A binder for this site on a bacterial VapC family toxin, from a type II toxin-antitoxin system, faces a mixed surface. Aliphatic side chains and prolines, which shed water readily, lie among glutamates, lysines and backbone groups that are costly to bury without a partner. All structures and binding outcomes here come from computation, and none from measurement.

Target sequence: MNILLDTHIILWSAAEEERISKRAIIEIESPANTLWYSPVSVWEILVLAEKGRIQIGPLHEKAVREMFKKLPLKEAALNTEVAVQSRLIDLPHQDPADRFLAATAVVYGFTMLTADKRILEARSFSTMPAVD

Starting minibinder, 87 residues: MDKKEYKKQKKIIPILKVFYFLLNFDPEKLLKFLEEQVAKSGNPKGPEILKKIRKLLERIDDDDGYDEALEEIFSDEDFDDIFDNDQ

This is the structural model for those sequences.
């Protein structure tokens, strides 16, 4: 299946693997699945670094670029349909990053791997829980 | 997916951890993590790869040393081999 990783799942995989369920780790590591990321997640990681919530500093954008270049993750490019769907998708919250990620999953037909209960309860697109 | 990507996906978690330790400038945790992976893998190239990484990390004093370490670690075709747990 095609799995879109939530930004937090990327970060937890690196820093706090114990927060991710064993079932979700099996799916992430399974070659039967194709893993995708959004440029929105790259943007979120850089924002968190600027705010000091992760310790990569402003001079390490090269390291973030190399990370996404070297990992077995495919880029789900932003486009007009994703932007339109980010405003139309039936989700209860207003976080723009979450709406863009969900919209990406809808437009591309991906399963979104997430711990956000509000996204997991949505019935408009495919989701997979990252936690027990 | 080609066979190299196939093998890399099985190793995605340890590769992400390496990036995390490099991004945080935590060479002691990185070396400890890599030593554990080399011990698990039994890969005959593992000890040499680890020795090379130790030398690179000892030279990280500034941004130039950091960039050199990133390029050297992630351009090495044998780097991923230290994460082969099933071999």
């Amino acid at each position: 299946m095609n799995i879109l990783l939530d930004t937090h799942i990327i970060l937890w995989s690196a820093a706090e693997e114990e927060r991710i369920s064993k079932r979700a780790i099996i799916e992430i590591e399974s070659p039967a699945n194709t893993l995708w990321y959004s440029p929105v997640s790259v943007w979120e990681i850089l924002v968190l670094a600027e705010k000091g919530r992760i310790q990569i500093g402003p001079l390490h954008e090269k390291a973030v670029r190399e990370m996404f270049k070297k990992l077995p993750l495919k880029e789900a490019a932003l486009n007009t349909e994703v932007a339109v769907q980010s405003r139309l998708i039936d989700l209860p919250h207003q976080d723009p990053a979450d709406r863009f990620l969900a919209a990406t999953a809808v437009v591309y037909g991906f399963t979104m791997l997430t711990a956000d209960k509000r996204i997991l309860e949505a019935r408009s697109f495919s989701t997979m829980p990252a936690v027990d | 997916m080609d066979k190299k990507e196939y093998k890399k996906q099985k190793k995605i978690i340890p590769i992400l951890k390496v990036f995390y330790f490099l991004l945080n400038f935590d060479p002691e945790k990185l070396l400890k993590f890599l030593e554990e992976q080399v011990a698990k893998s039994g890969n005959p190239k593992g000890p040499e790869i680890l020795k090379k990484i130790r030398k690179l990390l000892e030279r990280i004093d500034d941004d130039d040393g950091y960039d050199e370490a990133l390029e050297e670690i992630f351009s090495d075709e044998d780097f991923d081999d230290i994460f082969d747990n099933d071999q």

The binder meets the target through its first and fourth helices. Each variant is compared with the parent sequence, the best design so far, and its changes are kept only if it improves on that design.

The first variant has isoleucine in place of Leu23, serine in place of Asp61 and phenylalanine in place of Tyr66. Leu23, in the first helix, rests on target Ile56 and Ala63; Tyr66, in the fourth, grazes that alanine; loop residue Asp61 has no steady contact. Following these changes, the binder is predicted to bind about as strongly as before. Ile23 adds target Val64 and a backbone hydrogen bond to Gly57, and Phe66 meets target Leu59 and Ala63. Binder Leu70 leaves that alanine, perhaps offsetting the gains.

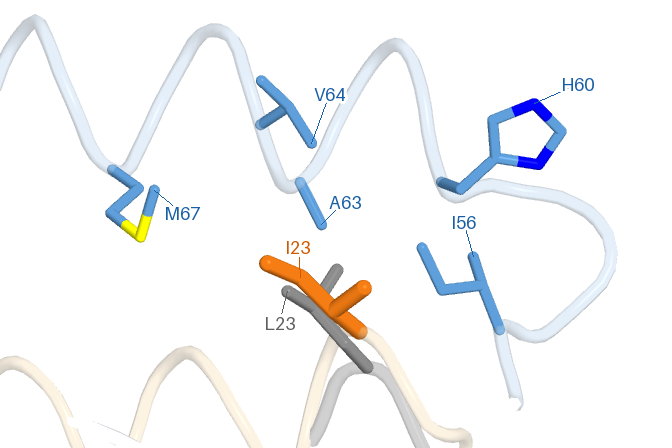
Isoleucine (orange) in place of Leu23 (gray), with target Ile56, Ala63 and Val64 (blue). Throughout, dashed lines are the polar contacts of just the one model drawn; only those that persist from model to model count as bonds in the text.

Leucine in place of Ile12 comes with phenylalanine in place of Leu16, both in the first helix. Ile12 touches target Pro72 and Leu73, and Leu16 touches target Ala14 and Leu71. Predicted affinity decreases relative to the parent sequence. The variant cannot be placed reliably on the target, so contacts offer no explanation.

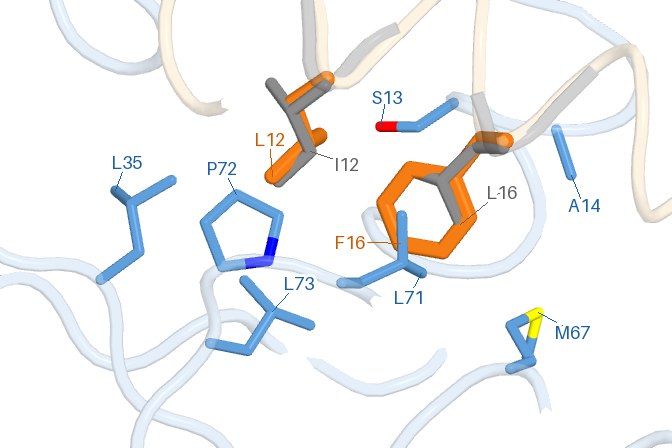
Leucine in place of Ile12 and phenylalanine in place of Leu16, with target Ala14, Leu71 and Pro72.

Phenylalanine in place of Leu16 is next paired with glycine in place of Phe25, a loop residue without steady contact. Here the changes keep predicted binding roughly steady. Phe16 retains target Ala14 and Leu71 and adds Ile10 and Ser13, while neighboring contacts slip. The ring apparently fits, casting suspicion on Leu12 in the preceding variant.

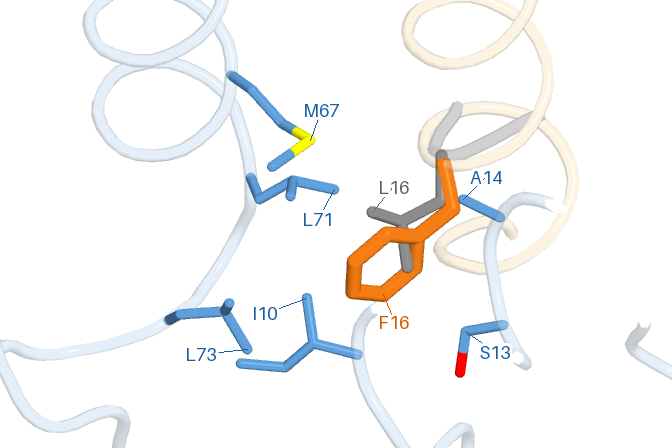
Phenylalanine in place of Leu16, with target Ile10, Ser13, Ala14 and Leu71.

Threonine goes in place of both Asn24, which touches target Gln55, and Asp62, a loop residue with no steady partner. Following these changes, the binder is predicted to bind far more strongly, and it becomes the parent sequence. Thr24 keeps the same partner and Thr62 grazes target Leu59. Binder Leu23 gains target His60, Phe25 gains target Pro58, and Asp63 forms a salt bridge with target Lys62. The benefit may come from reseating this region, and neither threonine can be credited alone.

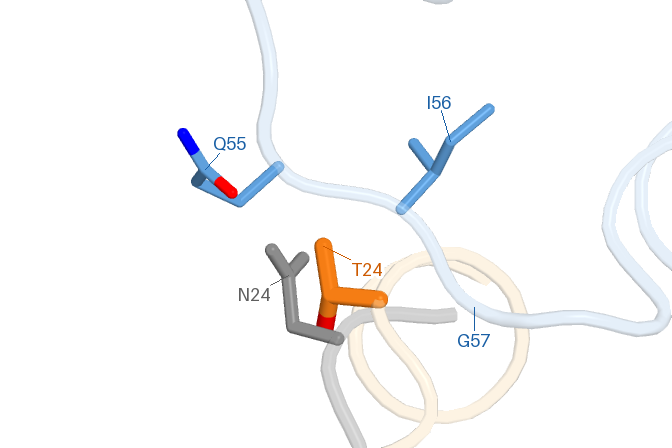
Threonine in place of Asn24, with target Gln55, Ile56 and Gly57.

The next variant has isoleucine in place of Lys8, arginine in place of Lys10 and leucine in place of Ile12. Lys8 touches target Pro72, Lys10 grazes target Glu29 and Pro31, and Ile12 spans target Ile28 and Pro72. Computed affinity falls sharply. Ile8 keeps its proline contact, but Leu12 shifts from target Ile28 toward Leu71 and Leu73, and Arg10 only grazes target Glu29. Binder Gln9 loses packing and Asp63 its salt bridge, suggesting a displaced helix.

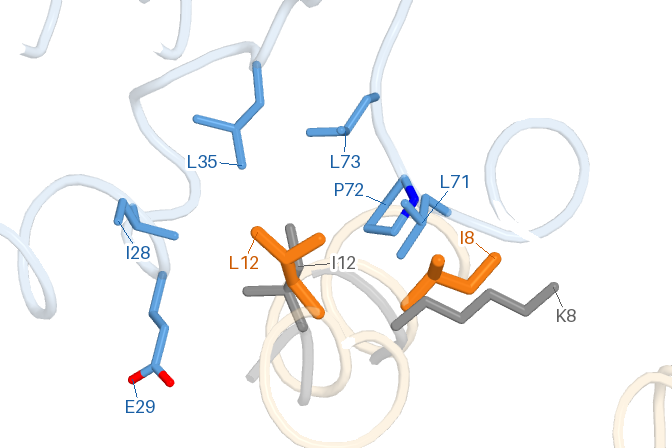
Isoleucine in place of Lys8 and leucine in place of Ile12, with target Ile28, Leu71 and Pro72.

Tyrosine in place of Lys8 and valine in place of Ile12, both beside target Pro72, accompany glycine in place of Phe19, which covers target Glu66, Met67 and Lys70. Here the changes lower predicted binding. Tyr8 and Val12 still reach the proline, but Gly19 only brushes target Met67. Losing the ring, and placing flexible glycine within a helix, plausibly contribute.

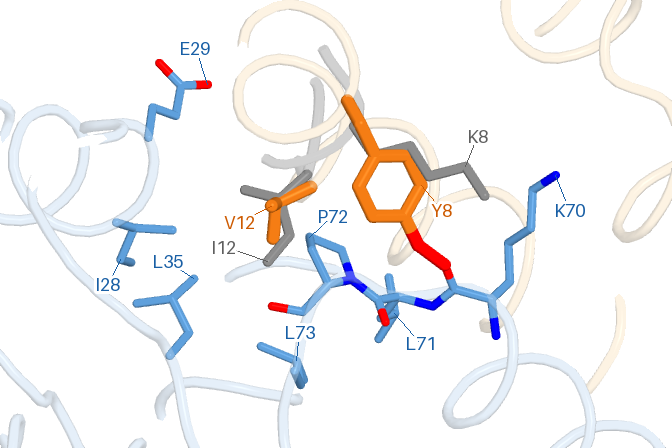
Tyrosine in place of Lys8 and valine in place of Ile12, with target Ile28, Leu35 and Pro72.

Another variant has arginine in place of Lys10, alanine in place of Lys17 and leucine in place of Thr24. Lys10 makes only glancing contacts, Lys17 touches target Ala14 and forms a salt bridge with Glu17, and Thr24 meets target Gln55. Following these changes, the binder is expected to bind far more weakly. No dependable arrangement emerges, though alanine necessarily forfeits the charge pair.

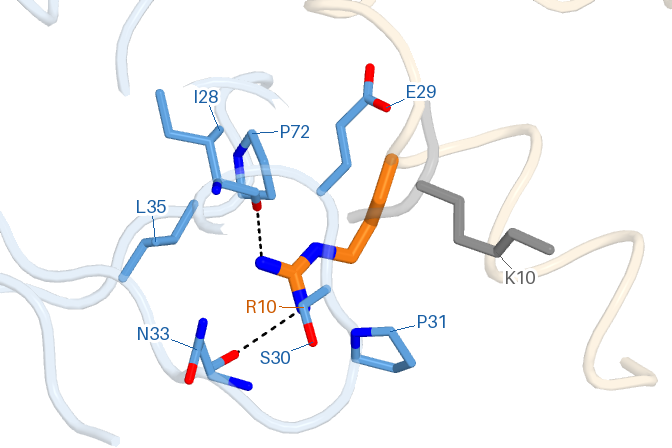
Arginine in place of Lys10, with target Glu29 and Pro31.

Phenylalanine in place of Leu16 is now combined with isoleucine in place of Leu23. Leu16 touches target Ala14 and Leu71, and Leu23 touches target His60 and Ala63. Here the pair raises predicted binding, and both changes are kept. Phe16 adds target Ile10 and Ser13, while Ile23 trades target His60 for Val64 and Met67, retaining the backbone bond to Gly57. Fuller hydrophobic packing is a likely reason, but context seems to matter, since each change appeared earlier in a neutral variant.

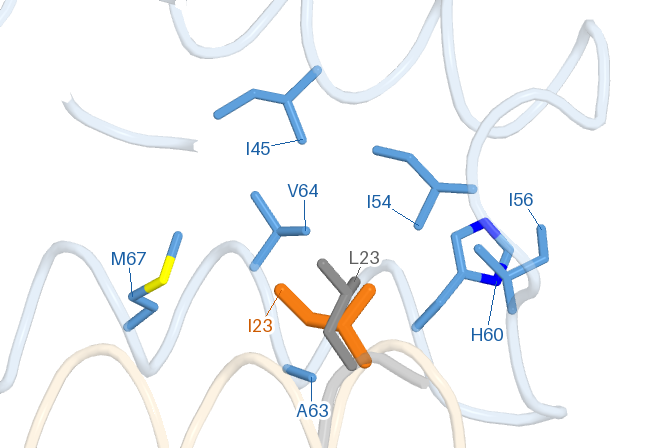
Isoleucine in place of Leu23, with target His60, Ala63, Val64 and Met67.

Leucine in place of Ile12 joins glycine in place of Phe25 and isoleucine in place of Leu70. Ile12 touches target Ile28, Glu29, Leu71 and Pro72; Phe25 covers target Gly57 and Pro58; Leu70 meets target Glu66. Modelled affinity drops far below that of the parent sequence. Leu12 loses target Glu29, and Gly25 and Ile70 scarcely reach the target, so thinner packing at several places may be responsible.

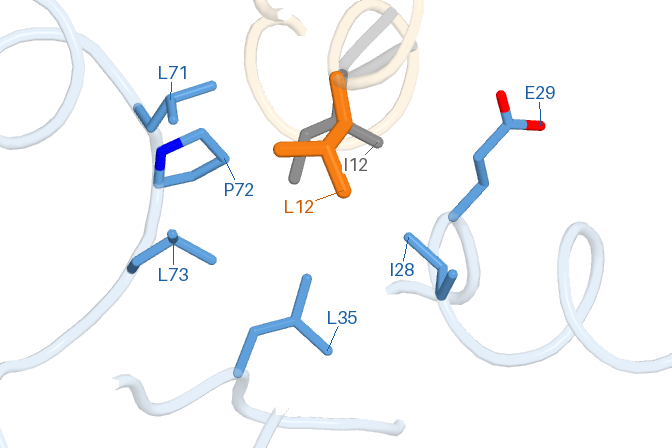
Leucine in place of Ile12, with target Ile28, Glu29, Leu71 and Pro72.

In the loops, serine goes in place of Asp61, which grazes target Pro58 and Leu59, and aspartate in place of Ser75, which has no steady contact. Here the changes lower predicted binding. Ser61 still brushes target Leu59, and Asp75 gains a salt bridge with target Lys70. These contacts do not explain the decline.

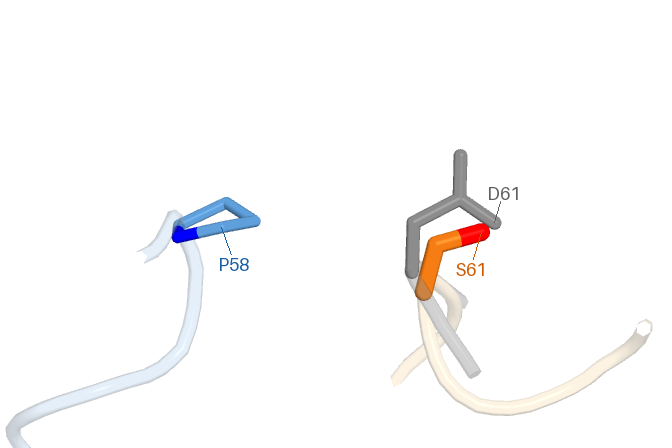
Serine in place of Asp61, with target Pro58.

The next variant has leucine in place of Phe16, glutamate in place of Asp63 and phenylalanine in place of Tyr66. Phe16 touches target Ile10, Ser13, Ala14 and Leu71; Asp63 pairs with target Lys62; Tyr66 covers target Leu59, Lys62 and Ala63. Following these changes, the binder is predicted to bind about as strongly as before, and the parent sequence stands. Leu16 gives up target Ile10 and Ser13 but adds Met67, Glu63 adds packing against target Leu59 and Lys62, and Phe66 keeps its partners. Gains and losses may cancel.

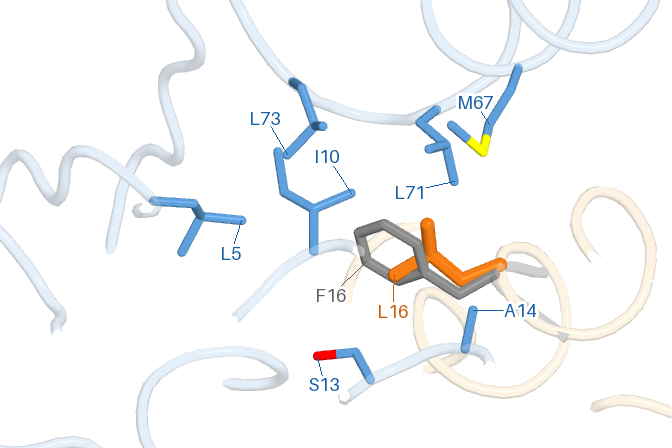
Leucine in place of Phe16, with target Ile10, Ser13, Ala14 and Leu71.

Aspartate in place of Lys8 comes with valine in place of Gln9. Lys8 rests on target Pro72, and Gln9 hydrogen-bonds to the backbone of target Ile28, Ser30 and Asn33. Predicted affinity decreases greatly. Asp8 scarcely reaches the proline, and Val9 lies against target Glu29, Ser30 and Pro31. Its side chain cannot form hydrogen bonds, a probable part of the loss.

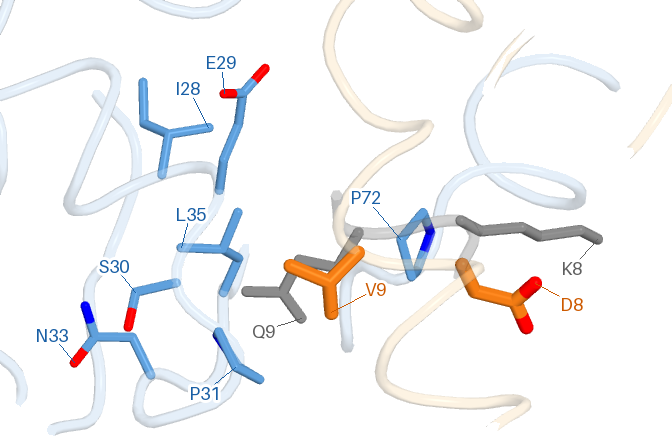
Aspartate in place of Lys8 and valine in place of Gln9, with target Ile28, Ser30, Asn33 and Pro72.

Glutamine in place of Phe16 joins methionine in place of Tyr20 and serine in place of Asp67. Phe16 sits among target Ile10, Ala14 and Leu71, Tyr20 covers target Ala14 and Ala15, and Asp67 pairs with target Lys62. Here the changes sharply lower predicted binding. The complex is too uncertain to interpret, but a polar amide in nonpolar surroundings, a lost ring and a lost charge could each matter.

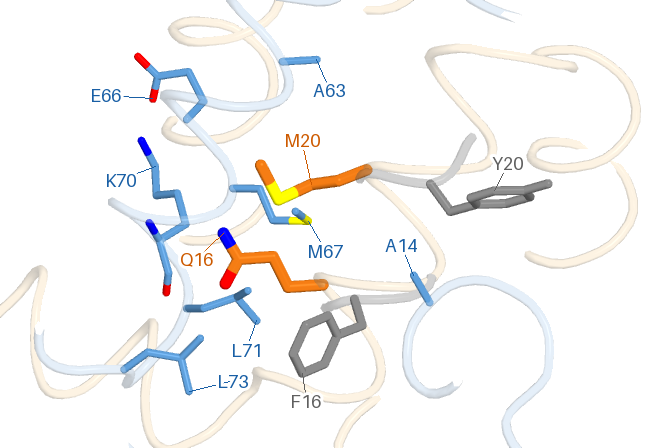
Glutamine in place of Phe16 and methionine in place of Tyr20, overlaid on the parent pose, with target Ala14, Met67 and Leu71.

Leucine goes in place of both Lys10 and Ile12, with valine in place of Asp61. Lys10 touches target Pro31, Ile12 sits between target Ile28 and Pro72, and Asp61 grazes target Pro58 and Leu59. Following these changes, the binder is predicted to bind far more weakly. Its placement is unreliable, but every variant carrying Leu12 has fared worse, suggesting that side-chain shape matters there.

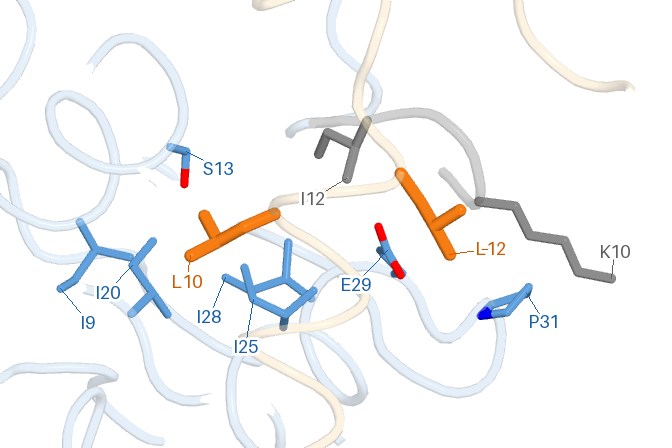
Leucine in place of Lys10 and Ile12, overlaid on the parent pose, with target Ile28, Glu29 and Pro31.

Lysine in place of Tyr6, which rests on target Pro31, accompanies serine in place of Asp61, near target Pro58 and Leu59. Computed affinity decreases relative to the parent sequence. Lys6 still touches its proline, and Ser61 grazes only the leucine. An aromatic face may suit proline better than a flexible chain, although Ser61 could also contribute.

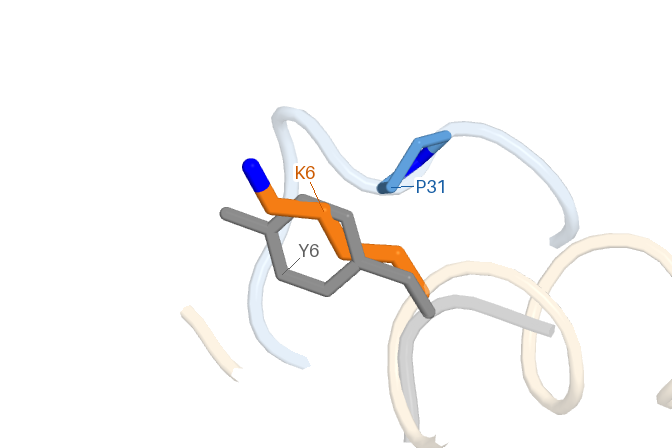
Lysine in place of Tyr6, with target Pro31.

Another variant has methionine in place of Phe19, phenylalanine in place of Ile60 and alanine in place of Leu70. Phe19 and Leu70 both touch target Glu66, and loop residue Ile60 brushes target Leu59. Here the changes greatly lower modelled binding. Met19 retains only target Met67 and Lys70, while Phe60 and Ala70 have no steady contact. Lost packing around target Glu66 is a plausible cause.

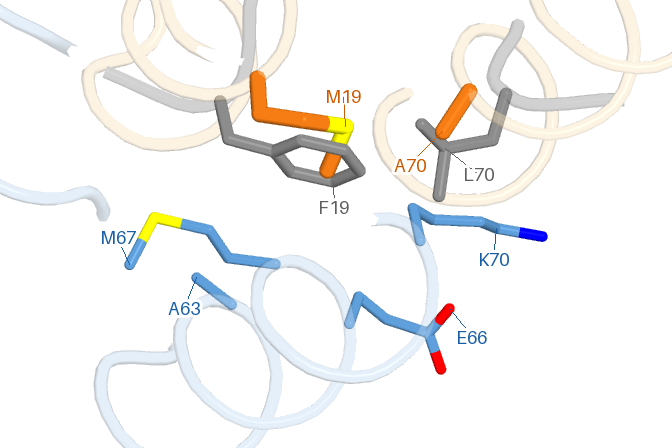
Methionine in place of Phe19 and alanine in place of Leu70, with target Glu66, Met67 and Lys70.

Asparagine in place of Lys11 joins glutamate in place of Asp63 and phenylalanine in place of Tyr66. Lys11, in the first helix, has no steady contact; Asp63 pairs with target Lys62; Tyr66 covers target Leu59, Lys62 and Ala63. Following these changes, the binder is predicted to bind more strongly, and all three are kept. The longer Glu63 adds packing to its salt bridge, Phe66 adds target Glu66, and Phe16 gains target Met67, while Asn11 finds no partner. The earlier neutral variant with Glu63 and Phe66 had Leu16 and Lys11, so the difference may reflect Phe16, Asn11 or both.

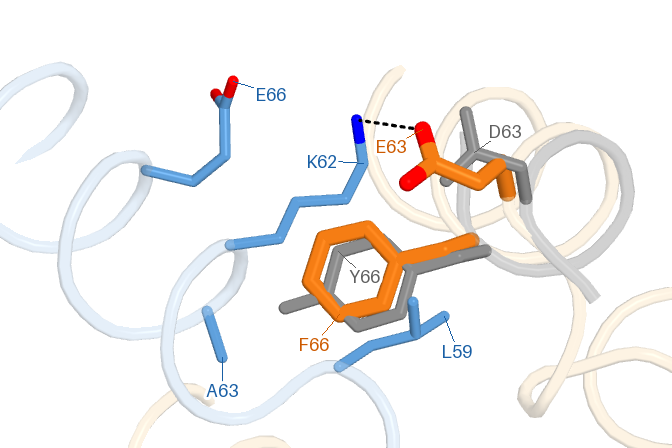
Glutamate in place of Asp63 and phenylalanine in place of Tyr66, with target Leu59, Lys62, Ala63 and Glu66.

This variant is the best overall, with a confidently modelled interface and predicted binding far stronger than at the start. It carries the new residues Asn11, Phe16, Ile23, Thr24, Thr62, Glu63 and Phe66.

Final sequence: MDKKEYKKQKNIIPIFKVFYFLITFDPEKLLKFLEEQVAKSGNPKGPEILKKIRKLLERIDTEDGFDEALEEIFSDEDFDDIFDNDQ

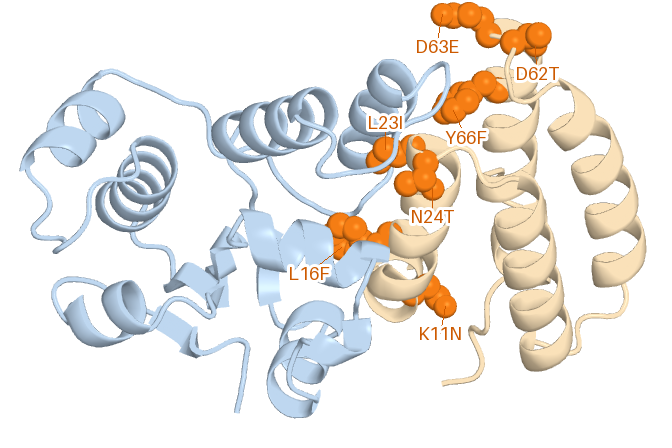
The final complex, with the target pale blue, the binder pale orange and side chains that differ from the start as orange spheres.

Because changes came in groups, preferences at single positions remain inferences. The predictions favor a first helix with a hydrophobic face: isoleucine at 12 between target Ile28 and Pro72, phenylalanine at 16 reaching target Ile10 and Leu71, phenylalanine at 19 across target Glu66, Met67 and Lys70, and isoleucine at 23 against target Val64. Binder Gln9 supplies an amide for the target backbone and Lys17 a positive charge for target Glu17, while the rings of binder Tyr6, Tyr20 and Phe25 cover prolines and alanines. The predictions also favor threonines at binder positions 24 and 62 together, acids at 63 and 67 facing target Lys62, and bulky nonpolar side chains at 66 and 70. They disfavor variants that put leucine at 12 or a polar residue at 16, remove the ring at 19, or give up the polar interactions at 9 and 17.